# A minibinder for a DUF6998 protein

Our target is a DUF6998 domain-containing protein from an unclassified Ruegeria, possibly just one domain of it.

Target sequence: MRTEFEILEDVKTLAIEYYNVTEKPLGVTGEIAEFEAARLLDLHLTEAHSEGYDAVRVTGGKRQTVQIKGRRKGKRRSWGMVPSINTDKAFYTVVLVLLTEGFAVHEIWEAPRRAVVDTLDKPGSTARNERRAMPMSKFKSIGHRVWSPASK

Starting binder: DPDDNNVTPEDIAENMLEDYGIGASLTELKASVRKMLEDGWLHQSYADDADGYIAQFEKAYLIYKARMEAAQ

The two are predicted to dock like this:
Amino acid sequence: MRTEFEILEDVKTLAIEYYNVTEKPLGVTGEIAEFEAARLLDLHLTEAHSEGYDAVRVTGGKRQTVQIKGRRKGKRRSWGMVPSINTDKAFYTVVLVLLTEGFAVHEIWEAPRRAVVDTLDKPGSTARNERRAMPMSKFKSIGHRVWSPASK
Amino acid sequence: DPDDNNVTPEDIAENMLEDYGIGASLTELKASVRKMLEDGWLHQSYADDADGYIAQFEKAYLIYKARMEAAQ
Repeated sequence: MRTEFEILEDVKTLAIEYYNVTEKPLGVTGEIAEFEAARLLDLHLTEAHSEGYDAVRVTGGKRQTVQIKGRRKGKRRSWGMVPSINTDKAFYTVVLVLLTEGFAVHEIWEAPRRAVVDTLDKPGSTARNERRAMPMSKFKSIGHRVWSPASK
Repeated sequence: DPDDNNVTPEDIAENMLEDYGIGASLTELKASVRKMLEDGWLHQSYADDADGYIAQFEKAYLIYKARMEAAQ
């Protein structure tokens, strides 16, 4: 019986092939991002994702709820925009997993809920209210890097 | 990272198809792109002005959408 890690490595291979043939994502980036964030940051993934968060971190006896977003870098583009964040749900922080074209973890960033909500709800932008998206540079400015392969 | 500040019209088109699917309103997506340009969340360095950026976005979006539809 193969482990989850071994199965997901095969999923990455097939997703890369699918993208190379069709130029569209297979729709597995979110699951890969959640697995990698949980593994690298010692998070506990939730079973149903129905509560508006994807994982829980326990540090010093405190539980912090975490929403996890992932973005895979394409062939011809920057990282693009941070995927939509549903600020109507309960979460304490947002974790952003940046994945290479090959689904390797490039970096992981984290931002507190208050900073995310303040940014997305800033008056004067209907695009943010409708799409709940921000550029990567903005997310990095309100957050901090929590993982990078260069530090291993 | 310079790549974080240089979201091309092609990049945003792929992001929006990935995030919202092929059924999203192109008119609404174009309005969102215009607003992001107005707010300084996107840079028009890949075009002469916002209208040029949005035209490049629409061209890329329609190409990518057609590819996704053909693969269904």

Every structure and every effect on binding here is a computer prediction, not a measurement.

## The binder's helices

We begin with Asp4→Arg, in the binder's first helix. The starting design, our baseline, has no reliable placement on the target, so we cannot say what Asp4 touches. With this swap, the binder is predicted to bind more loosely. The placement stays uncertain, and no contact explains the drop.

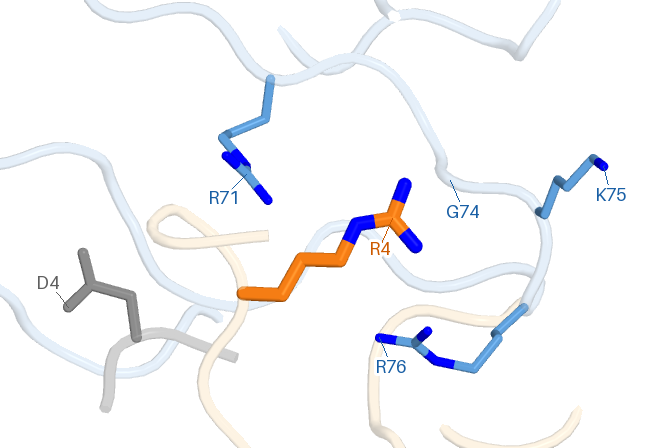
Asp4→Arg near the target's Arg71, Lys75 and Arg76, with the old side chain in gray, the new one in orange and target residues in blue. Throughout, dashed lines are the polar contacts of just the one model drawn; only those that persist from model to model count as bonds in the text.

Next, Asp4→Trp gives the same position a large aromatic ring. In the model, this seems unfavorable to binding, and again no dependable pose emerges. Both replacements remove a negative charge, so the acid itself may matter.

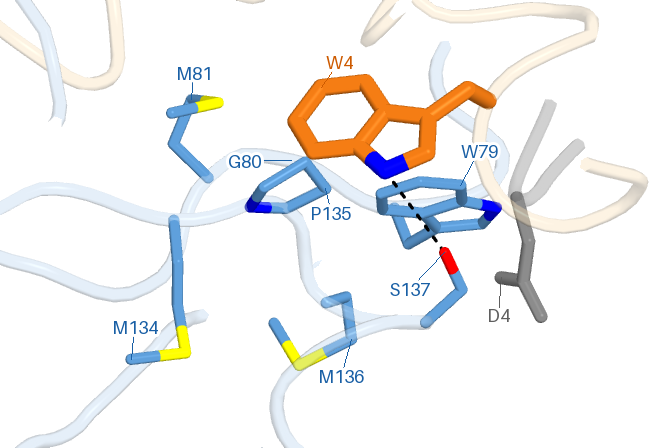
Asp4→Trp, overlaid near the target's Trp79, Met81 and Pro135.

Asp11→Pro replaces another acid with no known partner, in the second helix. Predicted binding goes down, and the pose remains unresolved. Proline lacks the backbone hydrogen that helices use for hydrogen bonding, so either the backbone or the lost charge could be responsible.

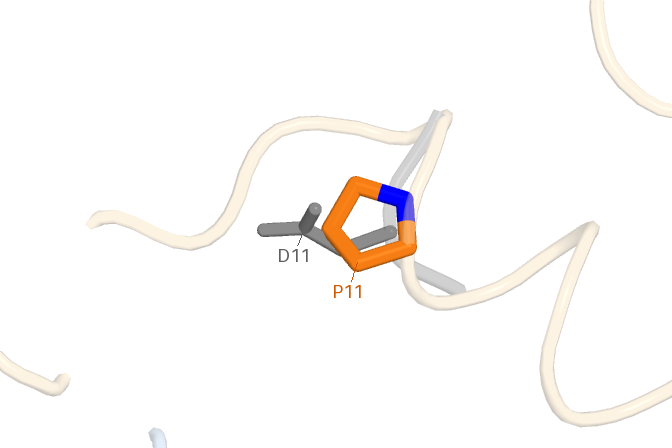
Asp11→Pro, with no target residue close enough to draw.

Further along that helix, Asp19→Glu keeps the charge and adds one carbon to a side chain we cannot yet place. Its computed binding is judged worse than the baseline's. With the docking still uncertain, we have no structural explanation.

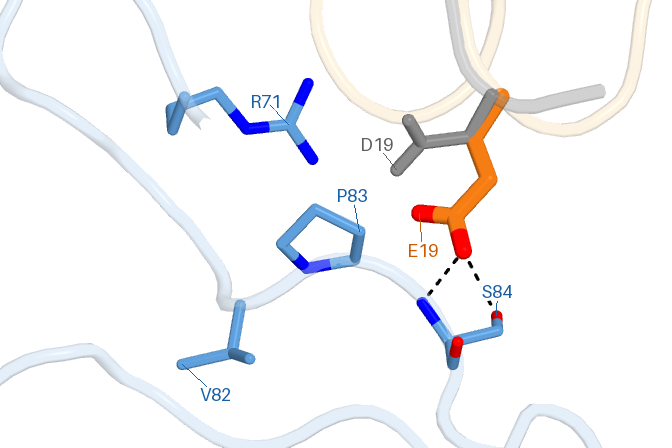
Asp19→Glu beside the target's Arg71, Pro83 and Ser84.

In the third helix we try Met36→Pro, again without knowing the old residue's contacts. Per the model, this probably impairs recognition of the target. No trustworthy pose appears, though proline may well distort the helix.

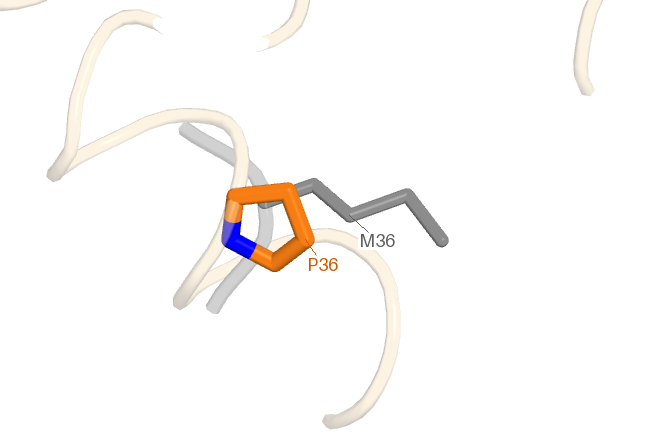
Met36→Pro, with no target residue within drawing range.

Ala71→Gly removes a methyl group with no established contact from the end of the fourth helix. This variant is predicted to bind about like the baseline. The glycine just grazes the target's Lys24, which suggests a peripheral position. We keep the alanine.

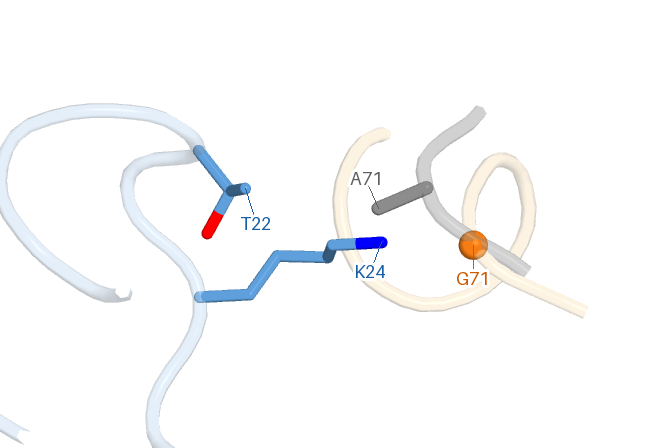
Ala71→Gly near the target's Thr22 and Lys24.

Back in the third helix, Ser32→Pro replaces a small polar residue whose partners are likewise unknown. The prediction is that it is unfavorable to binding. The model cannot settle on a placement, and a strained helix is again a reasonable guess.

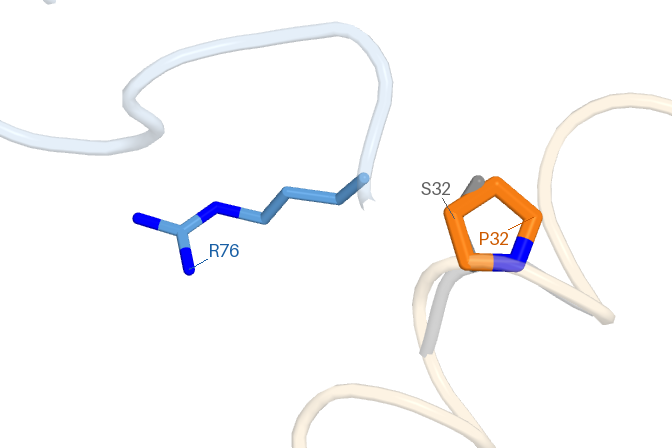
Ser32→Pro, overlaid near the target's Arg76.

Ile63→Glu turns a hydrophobic residue of the fourth helix, also without known contacts, into an acid. Computed binding goes up, and this becomes the baseline. Glu63 makes no lasting contact with the target, so the benefit looks indirect. Perhaps extra negative charge suits a site rich in arginine and lysine, or perhaps losing an oily patch discourages competing poses.

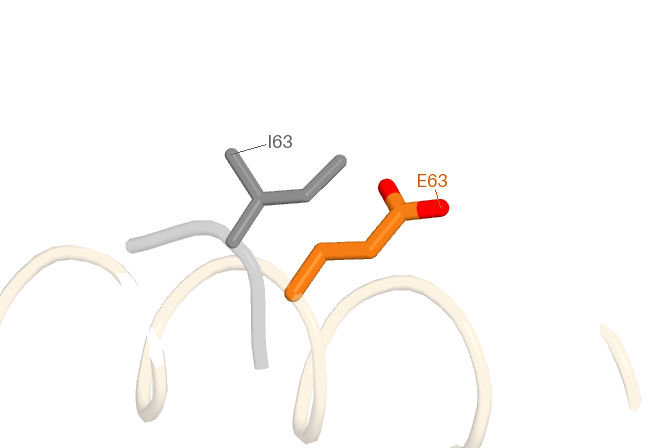
Ile63→Glu, with no target residue near enough to show.

## Around the target's Arg131 and Pro135

We now have contacts to work with. Leu29→Phe enlarges a third-helix residue that rests against the target's Arg131. Its predicted binding is judged far worse, and the binder loses its defined pose. The likely reading is that a rigid ring does not fit this space.

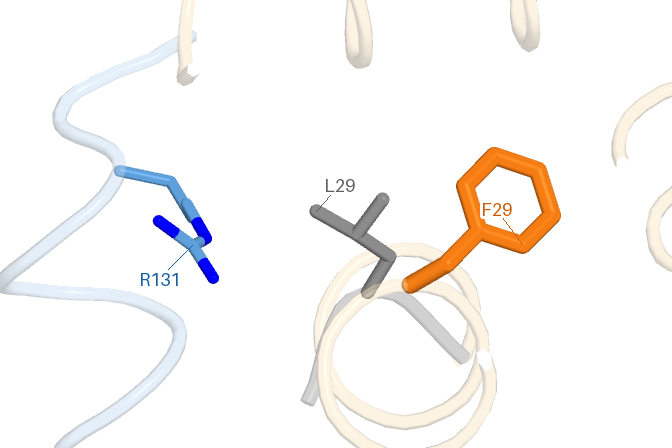
Leu29→Phe, laid onto the earlier pose beside the target's Arg131.

Trp41→Leu sits in the loop after the third helix, where the tryptophan lies against the target's Thr119, Met134, Pro135 and Lys138. Per the model, the swap probably enhances recognition, and we carry it forward. Leucine keeps all those contacts except Met134. Elsewhere, the binder's Ser32 gains hydrogen bonds to the target's Asn129 and the backbone of Glu130 and Arg131, while binder residues Asp4 and Leu42 lose some packing. The gain may come from this resettling more than from leucine itself.

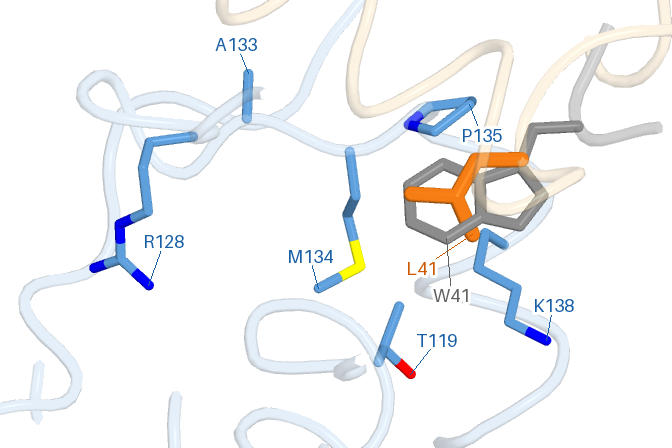
Trp41→Leu among the target's Thr119, Met134, Pro135 and Lys138.

Leu41→Trp/His43→Asn changes that loop twice. Leu41 touches the target's Thr119, Pro135 and Lys138, while His43 has no steady partner. The pair is predicted to bind more tightly and becomes the baseline. Tryptophan recovers Met134, Asn43 stays out of regular contact, and the binder's Asp11 and Glu28 now meet the target's Arg76 and Glu130, respectively. Notice that this design differs from the earlier Glu63 baseline only at position 43. So with tryptophan present, asparagine is favored over histidine, perhaps through the shape of the loop.

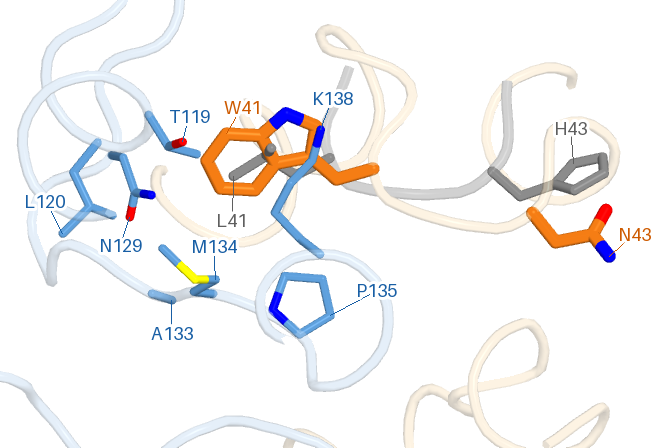
Leu41→Trp/His43→Asn near the target's Thr119, Met134, Pro135 and Lys138.

## The target's loops and the binder's tail

Lys35→Glu/Ala71→Leu alters two helices. The binder's Lys35 lies along the target's Ala127, Arg128 and Asn129, and its Ala71 touches Thr22. Together, the swaps seem strongly unfavorable to predicted binding. Glu35 hydrogen-bonds to the target backbone from Thr126 to Arg128, and Leu71 adds contact with the target's Glu23. But both position 35 and the binder's Ser32 let go of Asn129. That loss may outweigh the gains, though this variant cannot separate the swaps.

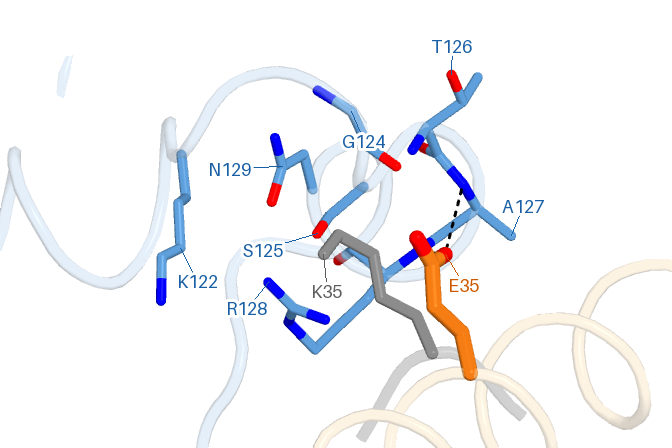
Lys35→Glu beside the target's loop from Lys122 to Asn129.

Gln72→Ala trims the binder's terminal residue, which only brushes the target's Lys24. Computed binding stays about flat, and the baseline stands. Alanine brushes the same lysine, so the glutamine probably adds little. Farther away, the binder's Glu38 gains hydrogen bonds to the target's Thr126, while Ser32 loses packing against Arg131.

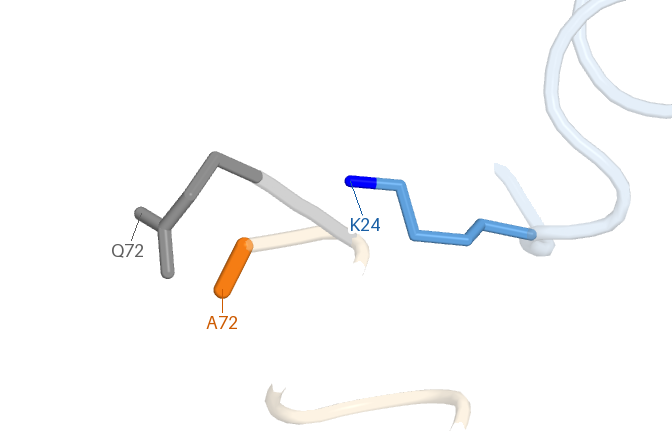
Gln72→Ala, overlaid next to the target's Lys24.

With Asp11→Tyr we return to the second helix, where the aspartate now touches the target's Arg76 and hydrogen-bonds to its Ser78. In the model, binding is judged far worse, and the pose becomes unreliable. Tyrosine, like proline earlier, takes an acid away from what we now see is a basic loop. Its bulk may add to the trouble.

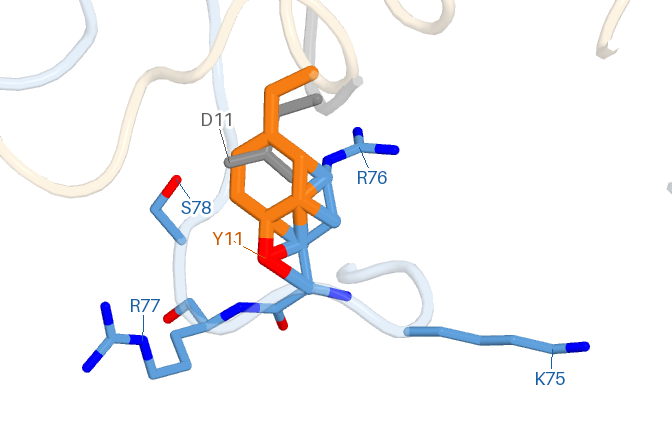
Asp11→Tyr by the target's Lys75, Arg76, Arg77 and Ser78.

Now Lys35→Glu comes alone, replacing the lysine that runs along the target's Ala127 to Asn129. Per the model, it probably impairs recognition severely. The glutamate now touches and hydrogen-bonds to the target's Ser125, and the binder's Ser32 again loses Asn129, even as its Asp39 gains a salt bridge to Arg128. This swap is therefore enough to produce a large drop without Leu71. Lysine's long side chain probably helps keep this loop seated, so a basic site does not welcome acids everywhere.

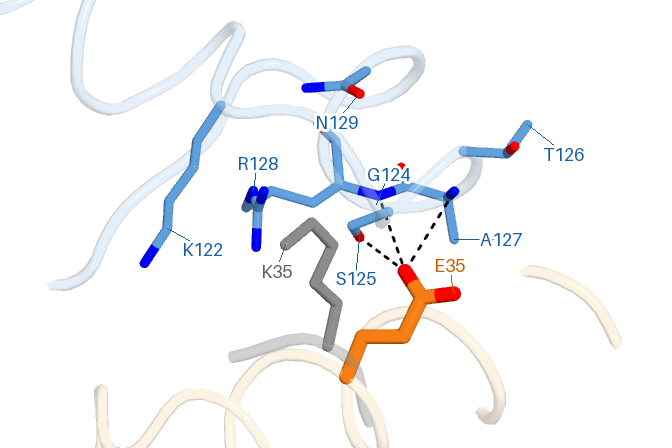
Lys35→Glu near the target's Ser125, Ala127, Arg128 and Asn129.

Asn15→Tyr changes a second-helix residue that contacts the target's Arg71 and Met81 and hydrogen-bonds to the Met81 backbone. The variant is predicted to bind far more loosely, with no dependable placement. A backbone hydrogen bond needs precise spacing, which the much longer tyrosine probably cannot reproduce.

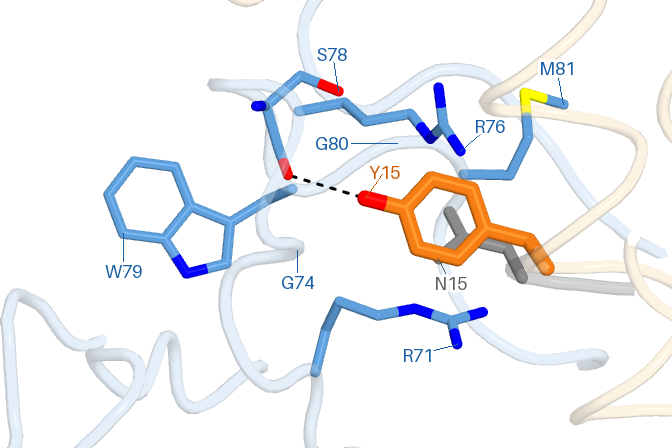
Asn15→Tyr among the target's Arg71, Trp79, Gly80 and Met81.

## Along the target's Thr119 to Lys138

Trp41→Ile revisits the loop residue that covers the target's Thr119, Met134, Pro135 and Lys138. This seems roughly inconsequential for predicted binding, so tryptophan stays. Isoleucine keeps only Pro135 and Lys138. The binder's Glu38 gains hydrogen bonds to the target's Thr126, while its Asp11 loses the one to Ser78. Taken with leucine, this suggests that the patch accepts hydrophobic side chains of quite different sizes.

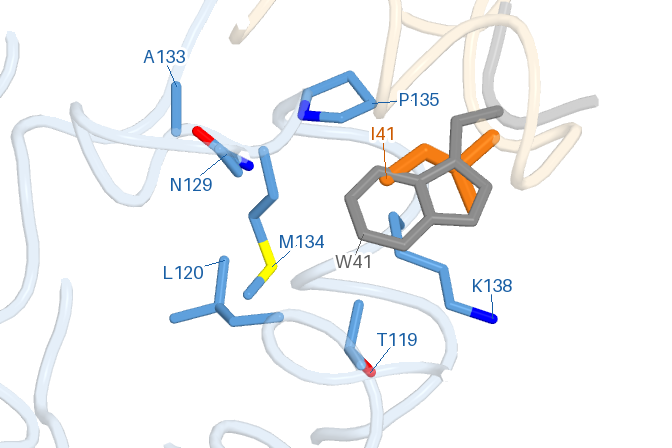
Trp41→Ile near the target's Thr119, Met134, Pro135 and Lys138.

Ser32→Arg/Arg67→Tyr comes next. The binder's Ser32 hydrogen-bonds to the target's Asn129 and the backbone of Glu130 and Arg131, while its Arg67, in the fourth helix, forms a salt bridge with Glu23. Computed binding goes sharply down, and the binder no longer has a clear placement. Arginine may be too large for the serine's niche, and tyrosine cannot form that salt bridge, but we cannot divide the blame.

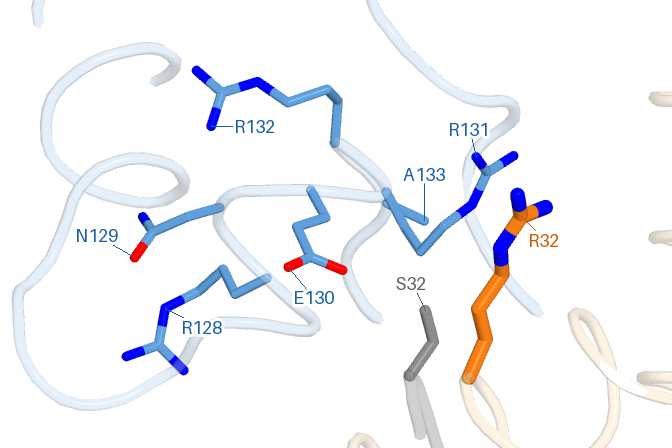
Ser32→Arg beside the target's Asn129, Glu130 and Arg131.

Leu29→Ala shortens the third-helix side chain that leans on the target's Arg131. Its predicted binding is judged better, and we adopt it. Alanine hardly reaches Arg131, but the binder's Met16 now meets that arginine. The binder's Asp3 and Asp11 gain salt bridges to the target's Lys73 and Arg76, respectively, while its Arg67 loses the one to Glu23. Since phenylalanine fared so poorly here, making room probably lets the binder settle more comfortably.

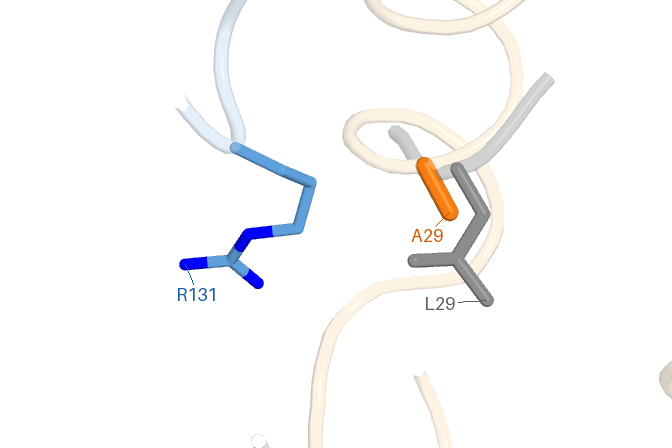
Leu29→Ala next to the target's Arg131.

## What this target wants

The best design overall carries Leu29→Ala/His43→Asn/Ile63→Glu. It is predicted to bind far better than the start, with a confidently modelled interface.

Its sequence: DPDDNNVTPEDIAENMLEDYGIGASLTEAKASVRKMLEDGWLNQSYADDADGYIAQFEKAYLEYKARMEAAQ

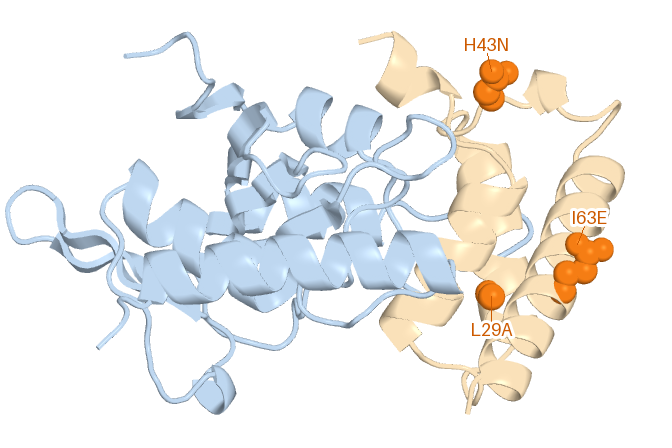
The whole final complex, with the target in pale blue, the binder in pale orange and side chains that differ from the start as orange spheres.

The predictions favor acids along the binder's N-terminal portion, facing the target's basic residues. The binder's Asp1 and Asp4 pair with Lys140, Asp3 with Lys73, Asp11 with Arg76, Glu14 with Lys75 and Arg76, and Asp19 with Arg71. Of these, only positions 4, 11 and 19 were varied, and each did best as aspartate.

They also favor compact polar residues against the target's backbone: Asn15 at Met81, and Ser32 at Glu130 and Arg131. Around the target's Arg131, the binder supplies Met16, Tyr20 and Glu28, and position 29 does best small. Lysine is preferred to glutamate at position 35, along the target's Lys122 to Asn129 loop. Position 41 suits a hydrophobic residue over the target's Pro135 and Lys138, with latitude in size. Asn43 and Glu63 appear to help indirectly, while the binder's last two residues tolerate trimming.

What the predictions disfavor is proline within the helices, aromatic bulk at positions 4, 11, 15 and 29, and an acid at position 35.